# Fitting a nanobody to an acidic, aromatic face of CutA

How can a binder cover exposed aromatic rings while satisfying the carboxylates around them? That is the problem posed by this site on CutA, a divalent-cation tolerance protein from Campylobacterota. All structures and outcomes here come from computer models, not measurements.

Target: MNKTDYCIVTTTVDTEKSAKEIARTLLEARLAACIQIFPIESLYHWEGAVAESREFLLQMKTRSGHFPAIQEQIEQLHSYDIPEIIMTPLLDANEAYLAWIDEETL

Starting nanobody: QVQLQESGGGLVEAGGSLRLSCLGSGLLSSLDAVGWFRQAPGKEREFVASINSNGGTTNYADSVKGRFTISRDNAKNTVYLQMSSLKPEDTAVYYCAGPKKGKKSVWGQGTQVTVSS

Backbone model:
Amino acid sequence: MNKTDYCIVTTTVDTEKSAKEIARTLLEARLAACIQIFPIESLYHWEGAVAESREFLLQMKTRSGHFPAIQEQIEQLHSYDIPEIIMTPLLDANEAYLAWIDEETL
Amino acid sequence: QVQLQESGGGLVEAGGSLRLSCLGSGLLSSLDAVGWFRQAPGKEREFVASINSNGGTTNYADSVKGRFTISRDNAKNTVYLQMSSLKPEDTAVYYCAGPKKGKKSVWGQGTQVTVSS
Repeated sequence: MNKTDYCIVTTTVDTEKSAKEIARTLLEARLAACIQIFPIESLYHWEGAVAESREFLLQMKTRSGHFPAIQEQIEQLHSYDIPEIIMTPLLDANEAYLAWIDEETL
Repeated sequence: QVQLQESGGGLVEAGGSLRLSCLGSGLLSSLDAVGWFRQAPGKEREFVASINSNGGTTNYADSVKGRFTISRDNAKNTVYLQMSSLKPEDTAVYYCAGPKKGKKSVWGQGTQVTVSS
């Protein structure tokens, strides 16, 4: 069985309110089965220094075929000029979980 | 969007001190950091010092360590650069700037510092 039909999509936002707005929108559209929200610290290069940001990471459990629609929704809702939107295909997972993703998504 | 305004520049003798201020039109804490940069005529802009909004971690260029101190006063929505033991080589236009992840950095207009020997 090729499990790469399933994936995790990640994005980051600056507020919990925005994270929940994105999560609810995607779940209501049945573009993801579950979205986990993590408070994170992000370090990045800025003008010869390292800047630090508090963000929220969203991990979306879904099917790979939904990525274009997920990207479109996130870009409409996201406040960043260049948002992170990354798909990571699954190599393997327990079949009951994958079946649940199929049941809960389009 | 936060706008930044520097003040406190001027003419000072070598060995002297100045304090620069960076005032925000909106909360500076909404930026990930506030930093000071400087540009002398004919030279590239260079990093001087920064203070992160999260935890207040400070960073300094080697050329100013021990002489300059960056600090933040949240009540006044201001970031300061205390410059001591000034040298003619510190002569430049000083800019404050701040990033926000995923957005373009904001920059002030600059304030002139001139150190005479």

Numbering is sequential along each chain, with no antibody scheme. Edited residues belong to the binder, and the partners they touch belong to the target. Each candidate is compared with the parent sequence, the best design so far.

## CDR3 and CDR1 against the target's strands and loops

G102 in CDR3 forms backbone-to-backbone hydrogen bonds with D81 and I82. Is G102R predicted to increase binding, decrease it or leave it unchanged?

Result: Predicted binding decreases, and no reliable pose emerges. Despite the acids nearby, this version of the loop may not accommodate arginine.

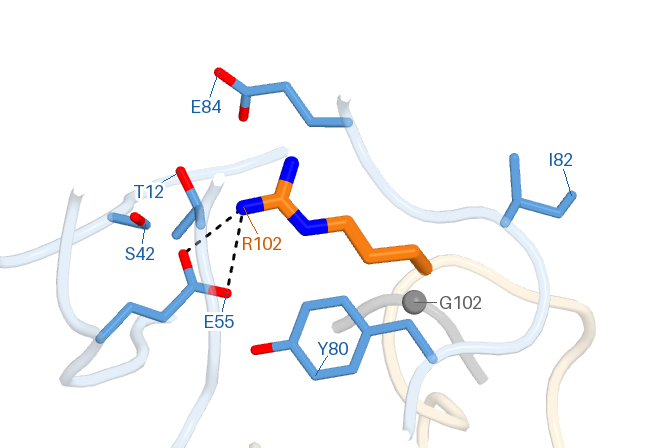
G102R near target E55, I82 and E84, with the old side chain gray, the new one orange and target residues blue. Dashes in these pictures mark polar contacts in a single prediction; the description keeps to bonds found in a majority of the models.

D32 in CDR1 hydrogen-bonds to Y44 and S53 and rests against E52. Is D32R bad news for binding?

Result: Yes, predicted binding suffers badly, and the placement is uncertain. A long cation probably cannot replace a short hydrogen-bond acceptor here.

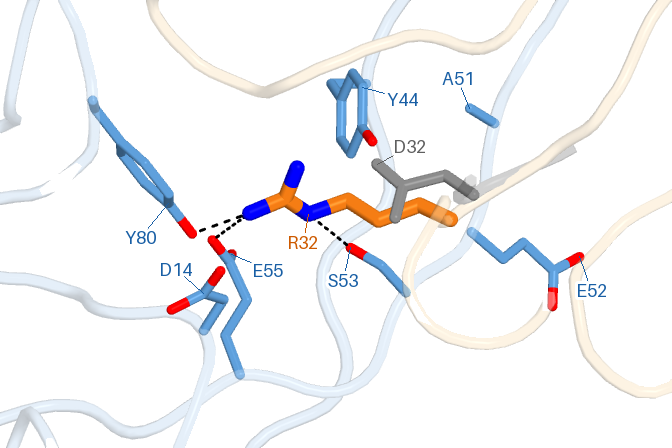
D32R near target Y44, E52 and S53.

K101 in CDR3 lies against S42, Y44 and E55, with a salt bridge to E55 and a backbone hydrogen bond to Y44. Does K101I favour or disfavour binding?

Result: It is predicted to do neither, so the parent stays. Isoleucine keeps the backbone bond and nestles against Y44, S53, E55 and Y80, which may offset the lost salt bridge.

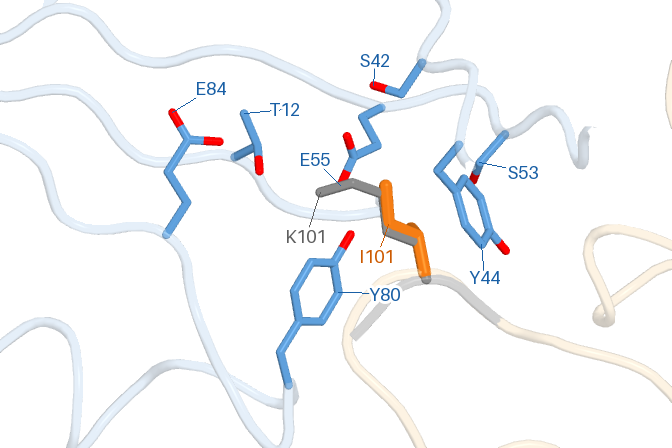
K101I among target Y44, E55 and Y80.

## The lysine-rich stretch of CDR3 and other polar contacts

K100 forms a salt bridge with D14, G102 pairs with the target's backbone, and K103 grazes S79 and D81. Does K100M/G102R/K103R make a better binder?

Result: No, a worse one by prediction, with no dependable pose. G102R, unfavourable alone, could be enough to explain this.

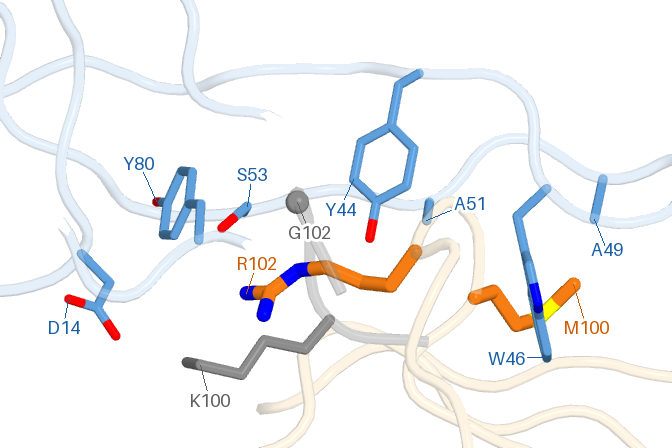
G102R and K100M laid onto the parent's pose, with target D14, Y44 and Y80.

D32 bonds to Y44 and S53, K101 pairs with E55, and K104 in CDR3 brushes D81. How does D32E/K101R/K104S affect binding?

Result: Predicted binding falls sharply, and the pose is unresolved. The edits at 32 and 101 preserve charge, so side-chain geometry may matter, but no edit can be singled out.

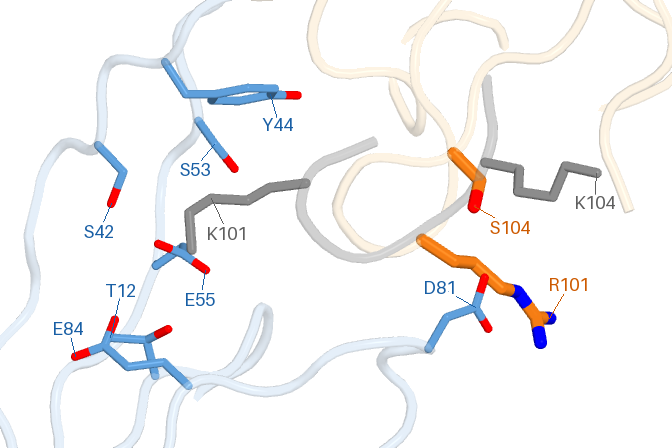
K101R and K104S laid onto the parent's pose, near target E55 and D81.

G102 holds the backbone of D81 and I82, while K103 only skims the target. Is G102R/K103R bad news?

Result: Yes, modelled binding suffers, again without a trustworthy pose. Changing 103 does not appear to rescue arginine at 102 in this parent.

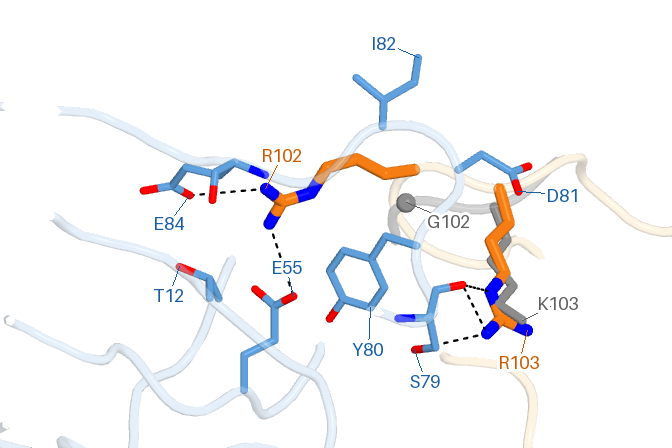
G102R and K103R near target Y80, D81 and I82.

N52 in CDR2 hydrogen-bonds to the target's E52. In CDR3, K100 pairs with D14 and S105 bonds to W46. Does N52D/K100R/S105R favour binding?

Result: It disfavours predicted binding. R105 gains a salt bridge to E47, but the edited residues give up their original bonds, and the binder's D32 loses Y44 and its bond to S53. The new contacts seemingly fail to repay these losses.

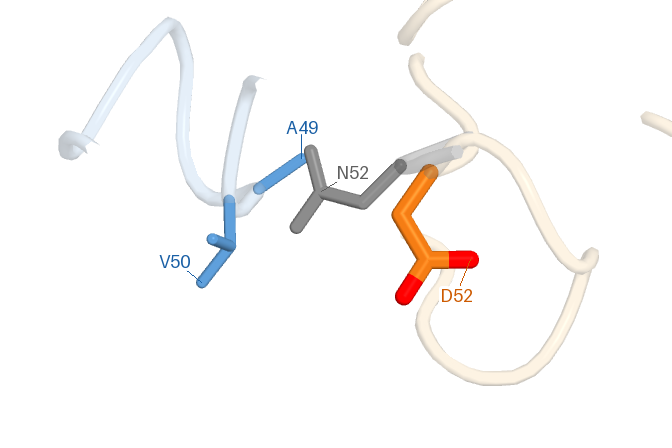
N52D near target A49 and V50, with the old binder laid onto the new pose.

## Around the target's W46 and Y44

G98 in CDR3 just brushes W46. Does G98H make a better binder?

Result: No, it is predicted to be far worse, and no clear pose forms. There may be no room for a side chain, or the loop may need glycine's backbone freedom.

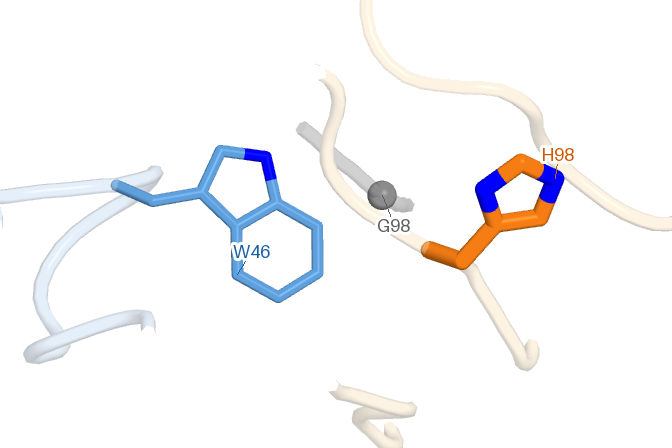
G98H beside target W46.

P99 in CDR3 rests on W46, and K101 contacts S42, Y44 and E55. What does P99G/K101I do to binding?

Result: Predicted binding increases, and this becomes the parent. I101 packs as it did alone, and G99 makes little contact. The binder's A33 now meets W46, and S105 reaches E47. Since K101I alone is neutral, P99G appears to matter, perhaps by letting the loop settle around isoleucine.

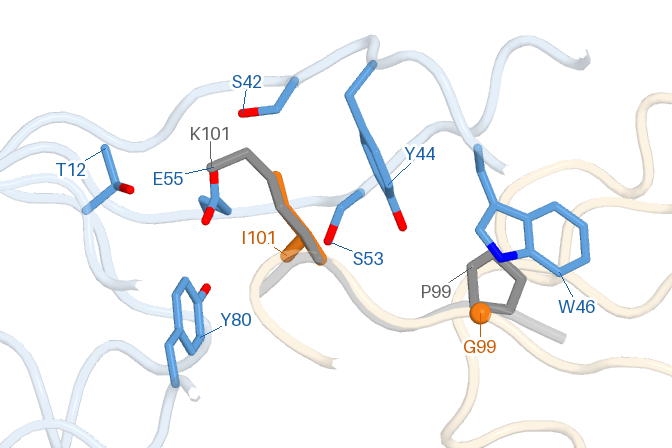
P99G and K101I with target Y44, W46 and Y80.

T57 in CDR2 grazes E52, while I101 packs against the target and bonds to Y44 through its backbone. Is T57S/I101P bad news?

Result: Yes, predicted binding drops steeply. S57 stays peripheral, but P101 loses the backbone bond and the packing with E55 and Y80. Proline, which has no amide hydrogen to donate, is the likelier cause.

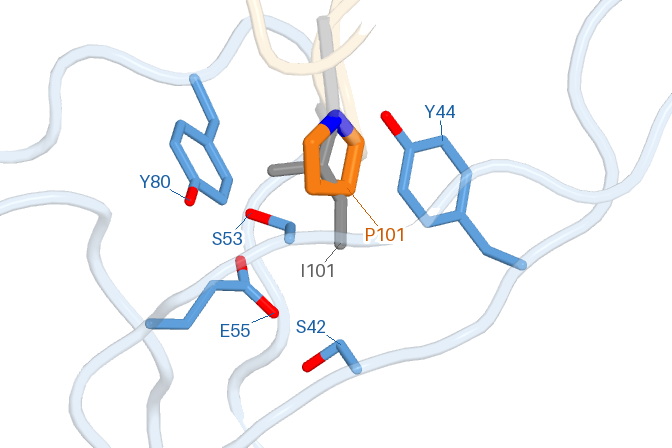
I101P beside target Y44 and S53.

In CDR1, D32 bonds to Y44 and S53, and A33 sits against W46. Does D32N/A33V favour or disfavour binding?

Result: It strongly disfavours predicted binding, leaving no credible pose. Position 32 may need aspartate's charge as well as its length, or valine may crowd W46.

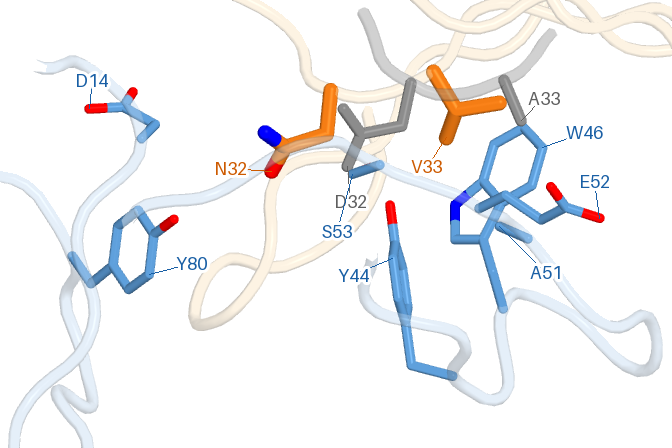
D32N and A33V near target Y44, W46 and S53.

## CDR3 and the neighbouring binder loops

L28 in CDR1 has no lasting target contact, K100 pairs with D14, and G102 bonds to the backbone of D81 and I82. Does L28I/K100M/G102R make a better binder?

Result: Yes, by prediction, and all these edits carry forward. R102 keeps the backbone pairing, forms salt bridges with E55 and E84, hydrogen-bonds to T12, and lies against Y80 and I82. I28 and M100 contact little, while the binder's K103 takes over D14.

Why might arginine fit now? Removing K101 may have freed E55, and G99 may let the loop adjust, though no candidate separates these effects from those of the accompanying edits.

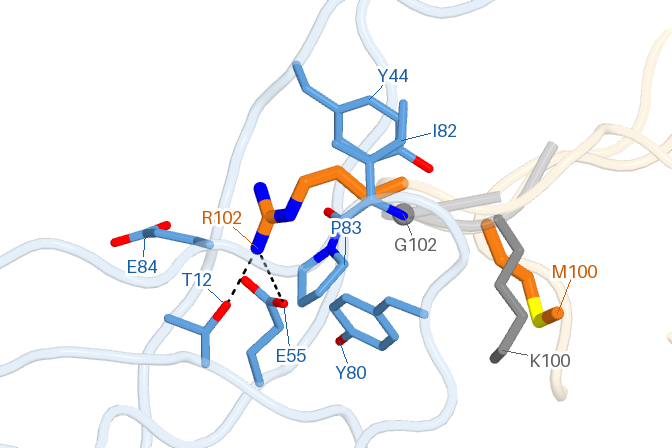
G102R and K100M with target T12, E55, Y80 and E84.

I101 bonds to Y44 through its backbone, and K103 pairs with D14 and leans on Y80. How does I101P/K103R affect binding?

Result: Predicted binding decreases greatly, with no settled pose. Proline again removes the backbone donor, making it the main suspect.

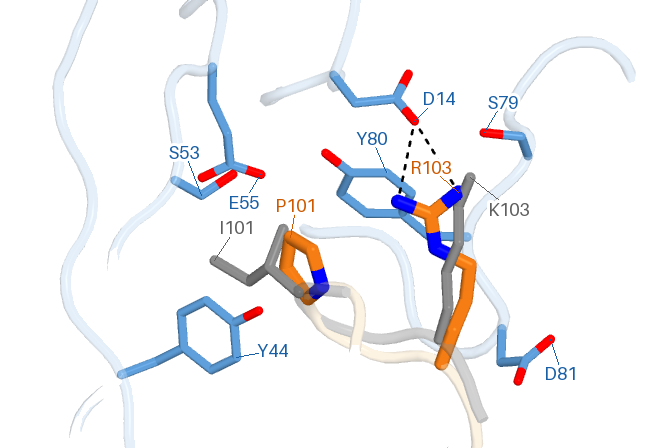
I101P and K103R with target D14, Y44 and Y80.

G98 still makes only glancing contact with W46. Is G98M bad news?

Result: Yes, modelled binding suffers severely, and the binder cannot be placed reliably. A flexible side chain fares as poorly as histidine's ring, suggesting a need for glycine's size or backbone freedom.

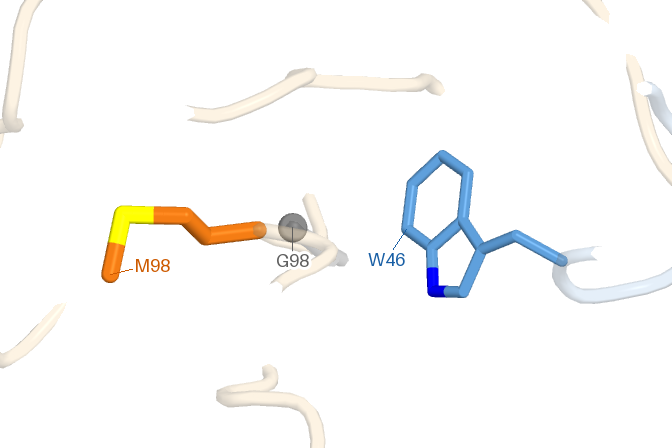
G98M beside target W46.

A33 rests on W46, G99 skims Y44 and W46, and R102 bonds to T12, E55 and E84. Does A33S/G99K/R102H favour binding?

Result: It is predicted to disfavour binding strongly. S33 keeps its contact and K99 packs against both rings. H102 retains the backbone pairing but loses T12 and the salt bridges. Its shorter, mostly neutral side chain is a plausible cause, although the edits are not separated.

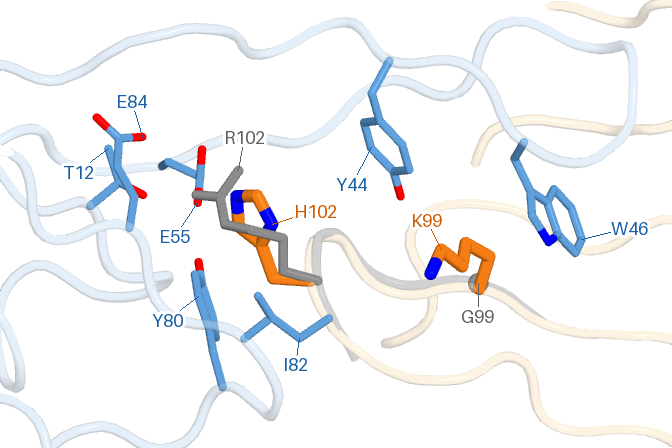
R102H and G99K with target W46, E55 and E84.

K103 pairs with D14 and lies against Y80. Does K103R make a better binder?

Result: Yes, predicted binding improves, and this becomes the parent. Arginine keeps those contacts, adds a hydrogen bond to Y80 and packs against D81. Its broad guanidinium group probably serves more partners than lysine's amine can.

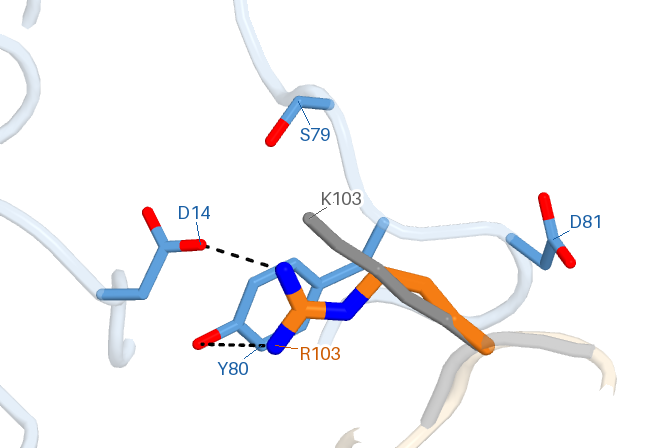
K103R among target D14, Y80 and D81.

N54 in CDR2 hydrogen-bonds to the target's R54, and G98 sits at the edge of W46. What does N54F/G98E do to binding?

Result: Predicted binding decreases sharply, without a convincing pose. Phenylalanine cannot keep that hydrogen bond, but replacing G98 could be enough to explain the drop.

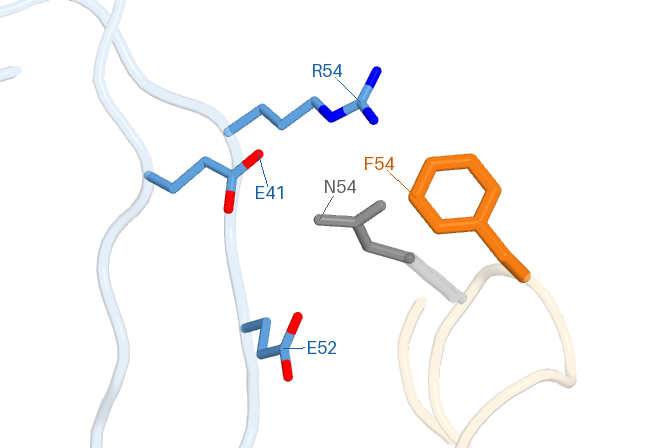
N54F laid onto the parent's pose, near target E41, E52 and R54.

## What this target wants from a binder

The best design carries L28I/P99G/K100M/K101I/G102R/K103R. It is predicted to bind far better than the start, with moderate confidence in the modelled interface.

Final nanobody: QVQLQESGGGLVEAGGSLRLSCLGSGLISSLDAVGWFRQAPGKEREFVASINSNGGTTNYADSVKGRFTISRDNAKNTVYLQMSSLKPEDTAVYYCAGGMIRRKSVWGQGTQVTVSS

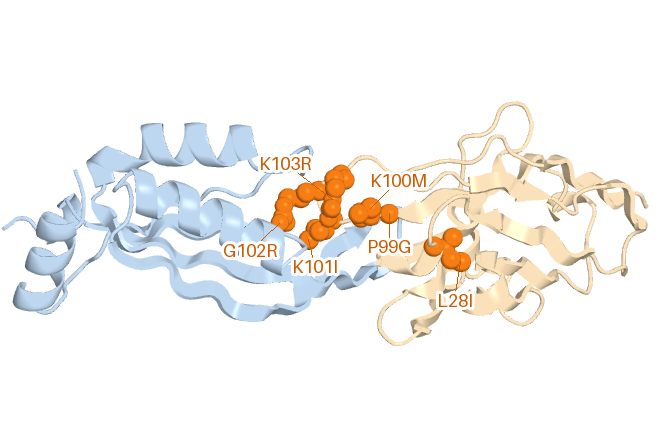
The final complex, with the target pale blue, the binder pale orange and the changed side chains as orange spheres.

The predictions favour a CDR3 that pairs its backbone with the target and positions its charges precisely. Isoleucine suits binder position 101, packing against Y44 and Y80 while keeping its backbone donor. Arginine at 102 reaches T12, E55 and E84, and arginine at 103 engages D14 and Y80. Both are favoured only in the loop that also carries G99, M100 and I101.

Elsewhere, the models favour keeping the binder's D32 as a short acceptor for Y44 and S53, and G98 beside W46. The binder's A33, F37 and A97 pack around that tryptophan, and S105 hydrogen-bonds to it.

The changes to avoid are side chains at 98, proline at 101 and replacements for D32, although several were tested only in combination. Even on this acidic surface, extra positive charge appears to help only where the loop can deliver it to a partner.